# Substitutions in a minibinder against a DUF4219 domain-containing protein

The target is a DUF4219 domain-containing protein from Paspalum notatum var. saurae.

Target sequence: MSTDRAPFFDGKGFPRWKVLMEAHLQAWGLDVWRVTKEGTRSNSARERQFDAIAKSTLLSSLRDDVFNRVFASPNAHELWKQIVENHEGSVDVANQKYHVLADELTSFKQFANESAHDMFSRLNTLVNEINNLGLKQVKMER

Starting binder sequence: MSPEKKLQKIAKEIGKILQKEHPSFKEQADEFRPFEDELNDLADEVEDDEEMLSVVEIFLDMIDAGEKAD

Structure prediction before any mutation:
Amino acid sequence: MSTDRAPFFDGKGFPRWKVLMEAHLQAWGLDVWRVTKEGTRSNSARERQFDAIAKSTLLSSLRDDVFNRVFASPNAHELWKQIVENHEGSVDVANQKYHVLADELTSFKQFANESAHDMFSRLNTLVNEINNLGLKQVKMER
Amino acid sequence: MSPEKKLQKIAKEIGKILQKEHPSFKEQADEFRPFEDELNDLADEVEDDEEMLSVVEIFLDMIDAGEKAD
């Protein structure tokens, strides 16, 4: 595949996308990746050009909801930092919630005055939440 | 055993597996695999119960989560 196409982040598989995007920006140029990772070293026209390339590439590679959270970032470095913080922290929070829900599943019981239908409605809700958090988050970590 | 009790028992066992630390999703899914045949049978048995069928299908999806579909 040509390095001309930036990897698109569709909200899934952040660790894989992060690695691919780092490689893409490095293929553009080591200075393009450097300003993304560390920020510009000066306000020179050359440094602003590296920043503009990185920022444009990142912004064009995001699903709309991710774009909307980060588009106001002043430079490629802050943009990258926000994308990473929003998705690495989100994985950690989802993993903690996943563990709490798994414990609830392990101890799941019918309430004393609860019908079987209502019990399985609660079970369905619980298992649905676990699935939405767990399997997708585990796949994203690979 | 009634399908209700079967599904409650499987749910409890899956919860125990989910609480374990696994090095990969594949290893976690492999621990669910012994329930696959019983879950498929339950899906047929509880076909008319929307809530139970949904639970069964979600558990089956957990087993199949390593399957690539584009």
């Amino acid at each position: 595949m040509s390095t001309d196409r930036a990897p698109f982040f569709d909200g899934k598989g952040f660790p894989r996308w992060k690695v691919l995007m780092e490689a893409h920006l490095q293929a553009w140029g080591l200075d393009v990746w450097r300003v993304t990772k560390e920020g510009t070293r000066s306000n020179s026209a050359r440094e602003r050009q590296f920043d503009a390339i990185a920022k444009s590439t990142l912004l064009s590679s995001l699903r709309d909801d991710v774009f909307n959270r980060v588009f106001a970032s002043p430079n490629a470095h802050e943009l990258w930092k926000q994308i990473v913080e929003n998705h690495e922290g989100s994985v950690d929070v989802a993993n903690q919630k996943y563990h709490v829900l798994a414990d609830e599943l392990t101890s799941f019981k019918q309430f004393a005055n609860e019908s079987a239908h209502d019990m399985f409605s609660r079970l369905n809700t619980l298992v649905n939440e676990i699935n939405n958090l767990g399997l997708k988050q585990v796949k994203m970590e690979r | 055993m009634s399908p209700e009790k079967k599904l409650q028992k499987i749910a409890k066992e899956i919860g125990k597996i989910l609480q374990k630390e696994h090095p990969s999703f594949k290893e976690q899914a492999d621990e669910f695999r012994p329930f696959e045949d019983e879950l498929n049978d339950l899906a047929d048995e509880v076909e008319d119960d929307e809530e139970m069928l949904s639970v069964v299908e979600i558990f089956l999806d957990m087993i199949d989560a390593g399957e690539k579909a584009d």

Nothing here was measured: all structures and all effects on binding are computed predictions.

(1) The predicted effect of Gln8→Tyr/Ala11→Met on binding, judged against the starting design, is a reduction. In the binder's first helix, Gln8 originally lies against target Met119 and Phe120, and Ala11 against target Leu123. The mutant cannot be placed reliably, so its contacts are unknown. Both side chains grow, which suggests crowding. The starting design remains the running best.

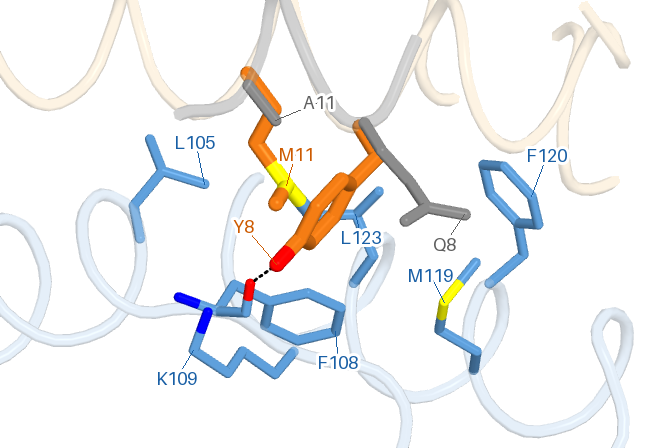
Gln8→Tyr and Ala11→Met near target Met119, Phe120 and Leu123, with old side chains gray, new ones orange and target residues blue. These views use one predicted model apiece and draw its polar contacts as dashes; the discussion ignores those that don't recur across predictions.

(2) Once Leu18→Val/Phe25→Tyr/Ser54→Leu is in the sequence, affinity is expected to be lower. Beforehand, Leu18 touches target Tyr98, Ala102 and Ile130, Phe25 meets target Val138, and Ser54 hydrogen-bonds to target Asn124. No dependable complex emerges for the mutant. Valine has a shorter reach and leucine lacks serine's hydroxyl, so either could contribute to the loss.

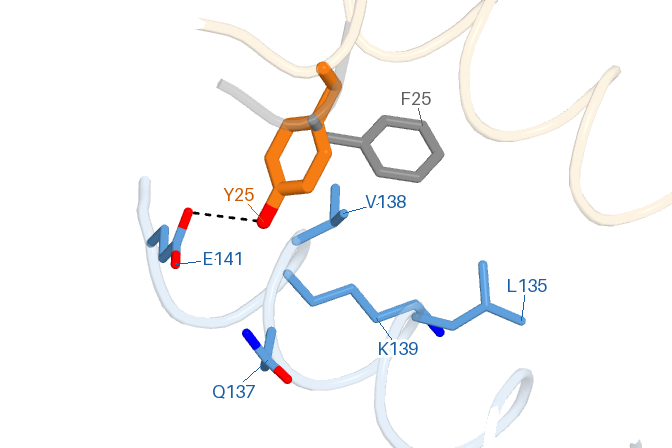
Phe25→Tyr beside target Leu135, Val138 and Lys139.

(3) Modelled binding after Gln8→Asn/Phe25→Glu is worse than that of the running best. The mutant's position on the target is uncertain. Asparagine may be too short to reach target Met119 and Phe120, while glutamate puts a charge where an aromatic ring had covered nonpolar target Val138.

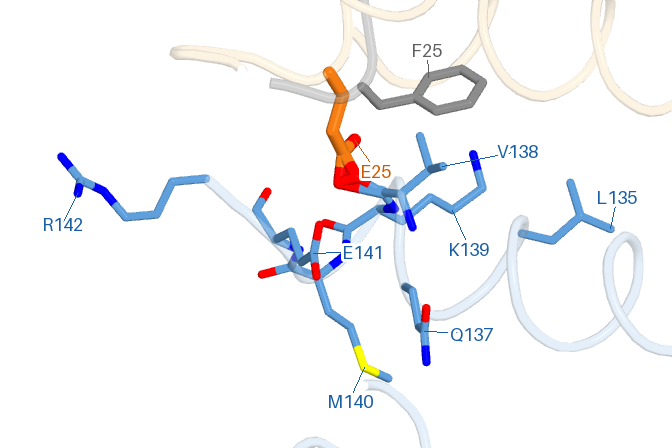
Phe25→Glu with target Val138, Lys139, Met140 and Glu141.

(4) The computed effect of Gln19→Lys/Ile58→Asn on binding is an improvement, and this mutant becomes the running best. Gln19 had hydrogen-bonded to target Asp103 and Thr106; lysine instead forms a salt bridge with that aspartate and still touches target Ala102. In the third helix, Ile58 had rested against target Val127, Asn128 and Asn131. Asparagine keeps the valine contact, hydrogen-bonds to target Asn124 and Asn128, and makes a backbone hydrogen bond with target Asn131, although binder Glu51 loses its bond to target Asn124. An amide plausibly suits this asparagine-rich surface better than a hydrocarbon, but the two substitutions cannot be credited separately.

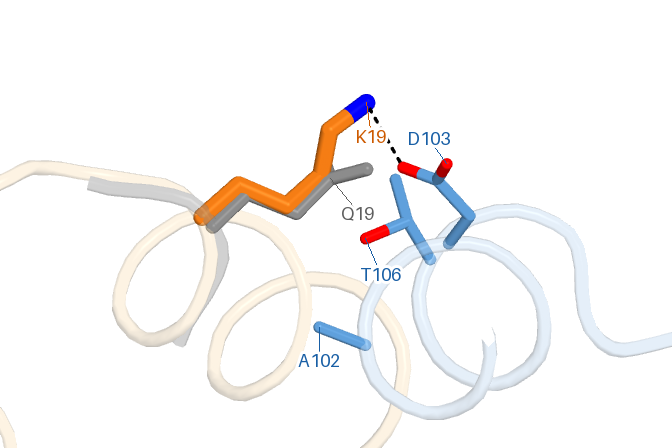
Gln19→Lys with target Ala102, Asp103 and Thr106, the old binder superimposed on the new pose.

(5) With Ile14→Glu/Ser54→Asn/Ala65→Val in the sequence, predicted affinity is essentially unchanged. Position 14 still touches target Leu105, and position 54 still only grazes target Asn124. Valine reaches target Asn131, Gly134 and Leu135, where alanine had merely brushed the leucine. Losses elsewhere, including the contact of binder Phe25 with target Val138, may offset this gain. The substitutions are not kept.

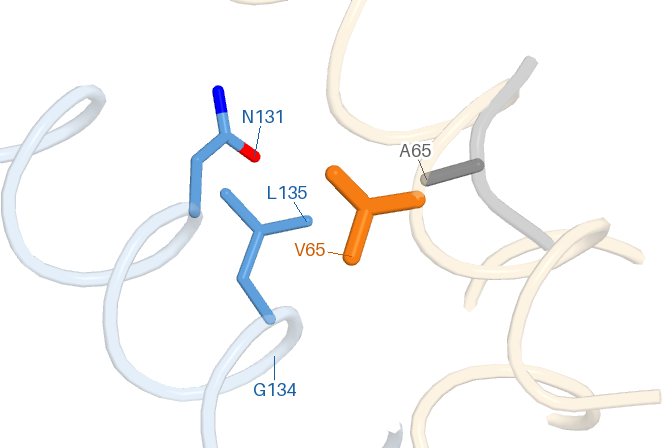
Ala65→Val beside target Asn131, Gly134 and Leu135.

(6) Binding after Glu4→Trp/Leu18→Phe/Asp61→His is predicted to be far worse than that of the running best. There, Glu4 lies on target Phe120, Leu18 meets target Ala102 and Ile130, and Asp61 hardly reaches target Asn131. The mutant gives no trustworthy arrangement. Its rings may be too bulky for these sites, though the culprit cannot be identified.

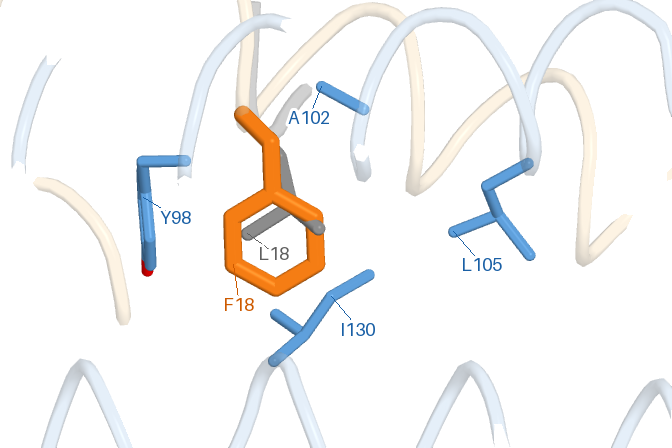
Leu18→Phe among target Tyr98, Ala102, Leu105 and Ile130.

(7) The modelled effect of Glu4→Arg/Ala11→Leu on binding is a large reduction. The original residues contact target Phe120 and Leu123 respectively, and their replacements cannot be located with confidence. Position 11 is enlarged as in the first mutant, which hints at a tight space, but the charge reversal at position 4 may also matter.

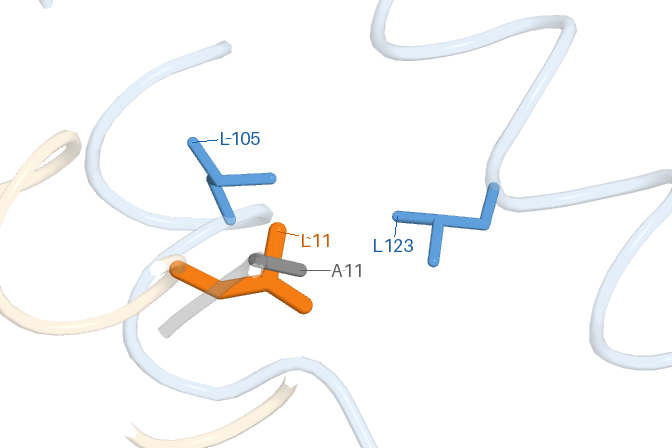
Ala11→Leu with target Leu105 and Leu123.

(8) Once Ala11→Leu/Asn58→Gln is introduced, expected affinity is much lower. The bound geometry is unresolved. Leucine may again crowd target Leu123, and glutamine's extra methylene could displace the amide that had bonded to target Asn124 and Asn128.

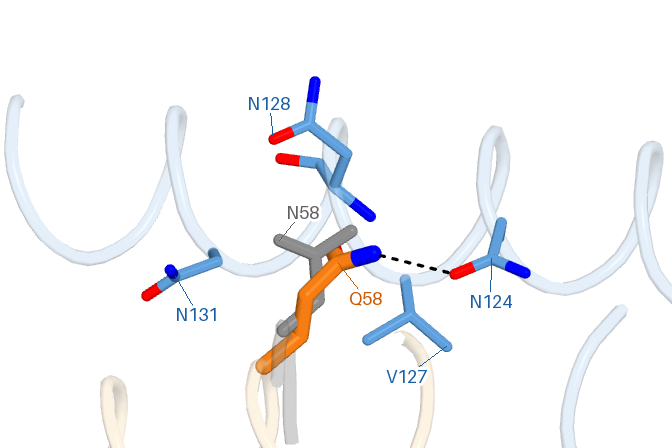
Asn58→Gln near target Asn124, Val127, Asn128 and Asn131.

(9) Computed binding after Ala11→Glu/Phe25→Tyr/Val55→Phe is far worse than that of the running best. Before the change, binder Ala11 and Val55 both touch target Leu123, and Phe25 touches target Val138. No reliable pose is found afterwards. Forcing a carboxylate and a large ring around the same leucine is a plausible cause.

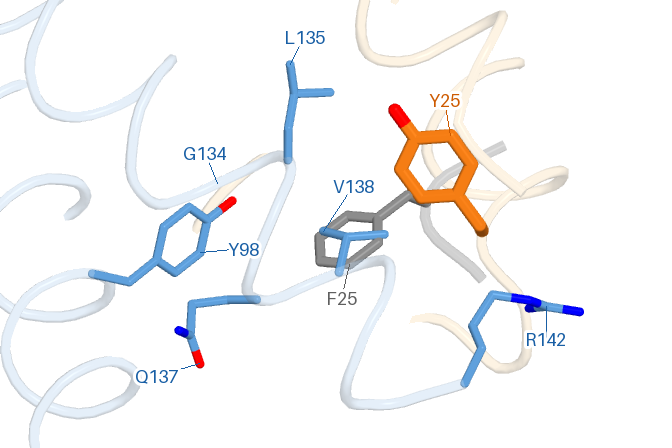
Phe25→Tyr with target Tyr98, Leu135 and Val138.

(10) The predicted effect of Glu4→Ser/Phe25→Tyr/Met52→Ala on binding, judged against the running best, is an improvement, and all three substitutions are carried forward. Ser4 and Ala52 keep their predecessors' contact with target Phe120. Position 25 leaves target Val138 for Leu135, Lys136 and Met140, hydrogen-bonding to the backbone of the leucine and lysine. The binder shifts, and its Gln8 now reaches target Phe108 and Gln110, bonding to the latter's backbone. Less bulk around target Phe120 may permit this movement. Since Tyr25 also appears in mutants 2 and 9, its companions there probably account for those losses.

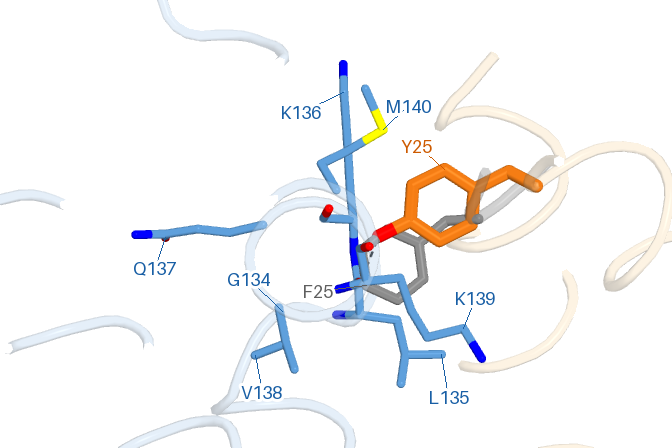
Phe25→Tyr alongside target Leu135, Lys136, Val138 and Met140.

(11) Once Ser4→Trp/Val55→His is in the sequence, affinity is predicted to be much lower. Ser4 had touched target Phe120, and Val55 had nestled against target Phe120, Leu123 and Asn124. The mutant has no well-defined placement. Both substitutions add bulk beside the same phenylalanine, and histidine may also be too polar for the valine's site.

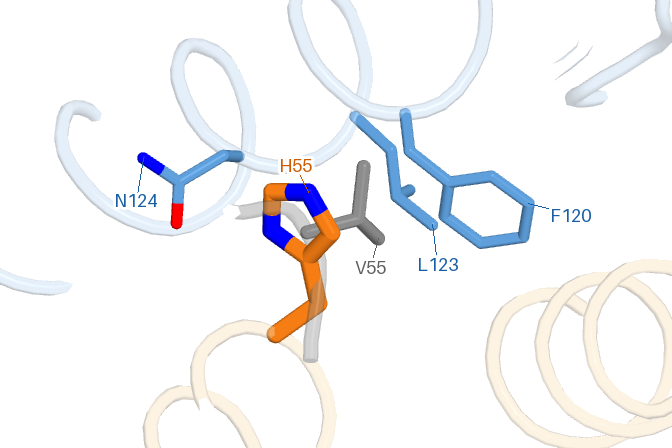
Val55→His beside target Phe120, Leu123 and Asn124.

(12) Modelled binding after Lys16→Glu/Ala52→Gly is far poorer than that of the running best. Lys16 had made a backbone hydrogen bond with target Thr106, and Ala52 had touched target Phe120; the new contacts cannot be established. Glycine removes the remaining methyl group and tends to destabilize helices, so the trimming may go too far. The backbone bond does not explain any cost of the charge reversal.

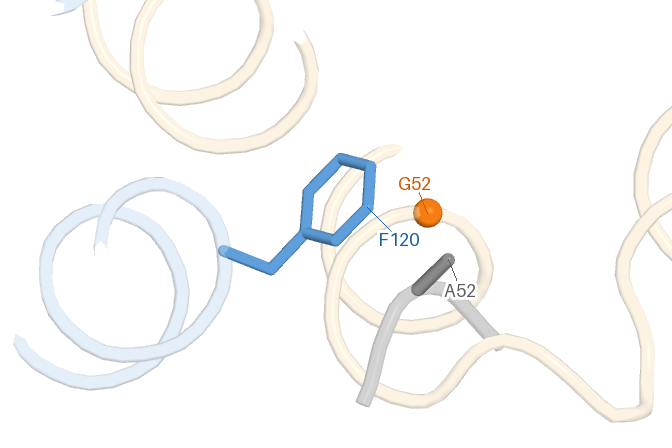
Ala52→Gly near target Phe120, the mutant superimposed on the earlier design's pose.

(13) The computed effect of Glu27→Asp/Gln28→Leu on binding is a large improvement, making this mutant the running best. Both positions lie in the second helix, and position 27 has no persistent target contact before or after. Gln28 had only skimmed target Tyr98, whereas leucine settles against target Leu135 and Val138. In the adjoining binder loop, Glu21 gains contact with target Lys139 and Glu141, and His22 with target Val138, while binder Tyr25 loses its packing against target Leu135. Leucine's fit to this nonpolar patch is the likeliest explanation, although it is not tested alone.

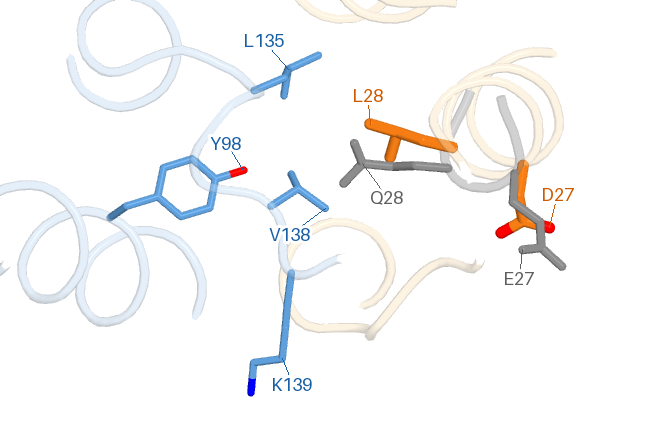
Glu27→Asp and Gln28→Leu with target Tyr98, Leu135, Val138 and Lys139.

(14) With Ile14→Phe/Gly15→Tyr in place, expected affinity is much lower. Ile14 had leaned on target Leu105, and Gly15 had made a backbone hydrogen bond with target Thr106. No credible complex is obtained. The helix probably approaches the target too closely at the glycine to admit a ring.

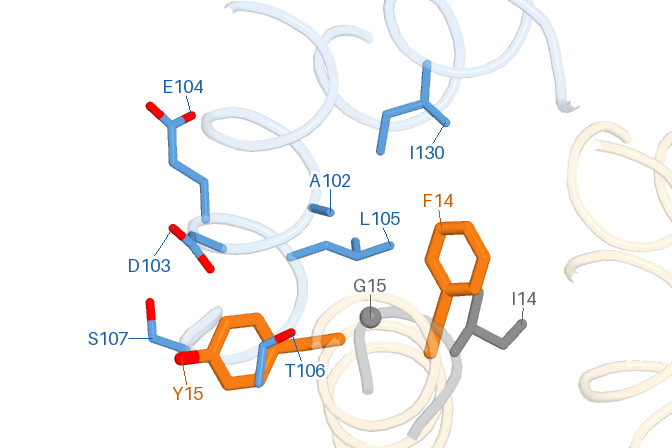
Ile14→Phe and Gly15→Tyr near target Ala102, Leu105 and Thr106, the mutant superimposed on the earlier design's pose.

(15) Predicted binding after Leu18→Met/Val55→Leu is worse than that of the running best. Methionine retains the contact with target Ile130 and adds Tyr98 and Ala102, with a backbone hydrogen bond to the tyrosine. Leu55 keeps the valine's partners. Despite further gains along the second helix, binder Gln8, Ala11 and Lys19 lose packing against target Lys109, Leu105 and Ala102 respectively. The longer side chains may nudge the first helix out of its seat.

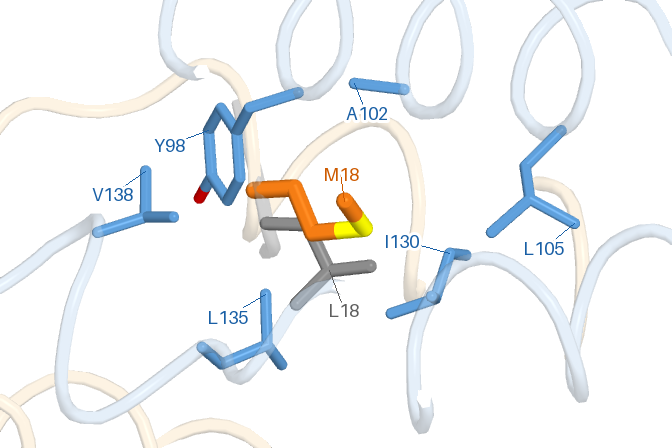
Leu18→Met among target Tyr98, Ala102, Leu105 and Ile130.

(16) The modelled effect of Gln8→Ile/Gly15→Ala/Asn58→Gln on binding is a large reduction. Isoleucine still touches target Phe108 and Met119 but cannot supply glutamine's hydrogen bond to the backbone of target Gln110. Alanine presses against target Leu105 and Thr106 without glycine's backbone bond. Gln58 still bonds to target Asn124 but loses the backbone bond with target Asn131. New contacts, including a bond from binder Lys12 to the backbone of target Phe108, apparently fail to compensate.

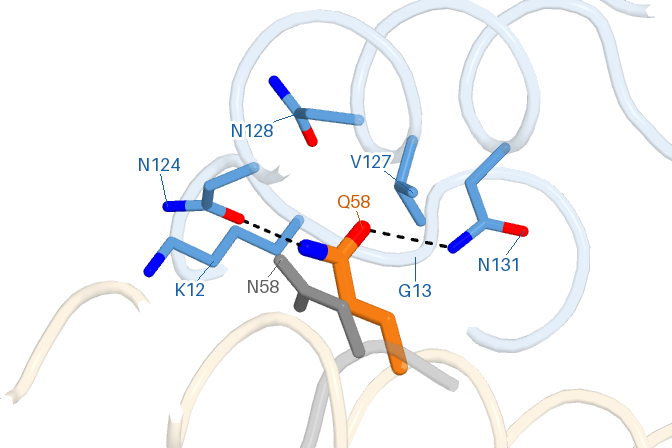
Asn58→Gln with target Asn124, Val127, Asn128 and Asn131, the old binder superimposed on the new pose.

(17) Once Lys12→Asn/Leu18→Ala is in the sequence, computed affinity is much lower. Asparagine keeps lysine's contact with target Thr106 and adds hydrogen bonds to the target backbone at Leu105, Thr106 and Phe108. Alanine, however, gives up target Ile130 and only brushes Tyr98 and Ala102, while binder Ser4 loses its bond to target Gln110. The missing hydrophobic contact probably outweighs the added hydrogen bonds.

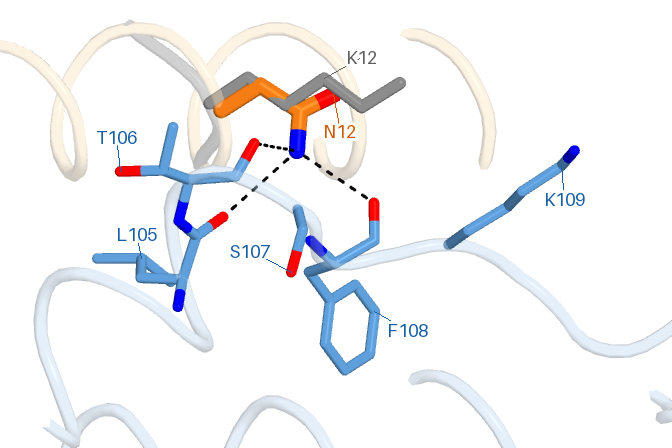
Lys12→Asn beside target Leu105, Thr106 and Phe108.

(18) Binding after Gln8→Asp/Ile14→Ser is expected to be far worse than that of the running best. Aspartate preserves the bond to the backbone of target Gln110 but loses glutamine's packing against that residue and target Phe108, Lys109 and Met119. Serine no longer reaches target Leu105. Glutamate at position 14 keeps that contact in the neutral mutant 5, so reach may matter more there than strict hydrophobicity.

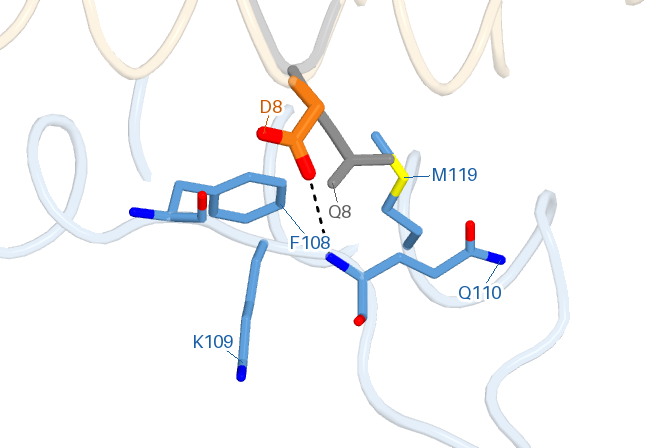
Gln8→Asp with target Phe108, Lys109, Gln110 and Met119.

The best design overall is mutant 13, which carries Glu4→Ser/Gln19→Lys/Phe25→Tyr/Glu27→Asp/Gln28→Leu/Met52→Ala/Ile58→Asn. It is predicted to bind far better than the starting design, with a confidently modelled interface.

Final binder sequence: MSPSKKLQKIAKEIGKILKKEHPSYKDLADEFRPFEDELNDLADEVEDDEEALSVVENFLDMIDAGEKAD

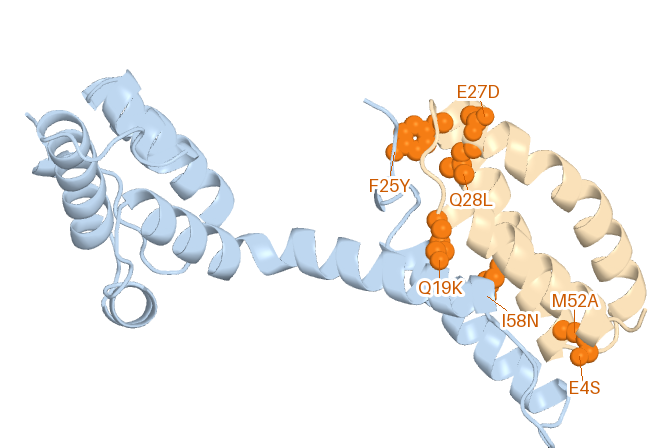
The whole final complex, with the target pale blue, the binder pale orange and side chains that differ from the start as orange spheres.

The predictions favor a binder that fits the target's nonpolar surface with side chains of closely matched size. Around target Phe120 and Leu123, that means compact residues: Ser4, Ala11, Ala52 and Val55. Binder Gly15 appears to allow a close approach to target Thr106. Binder Leu18 covers target Ile130, and every mutant that replaces it fares worse, while binder Leu28 extends the hydrophobic contact to target Leu135 and Val138, with Tyr25 nearby on target Met140.

At the polar sites, the predictions favor binder Gln8 against the backbone of target Gln110, Lys19 opposite target Asp103, and Asn58 among target Asn124 and Asn131. They disfavor added bulk at binder positions 4, 11, 15 and 55, glycine at 52, cutting back 14 or 18, and altering the amides at 8 and 58. Because the substitutions come in groups, these preferences are inferences, but they indicate that extra contacts help little when established ones are lost in exchange.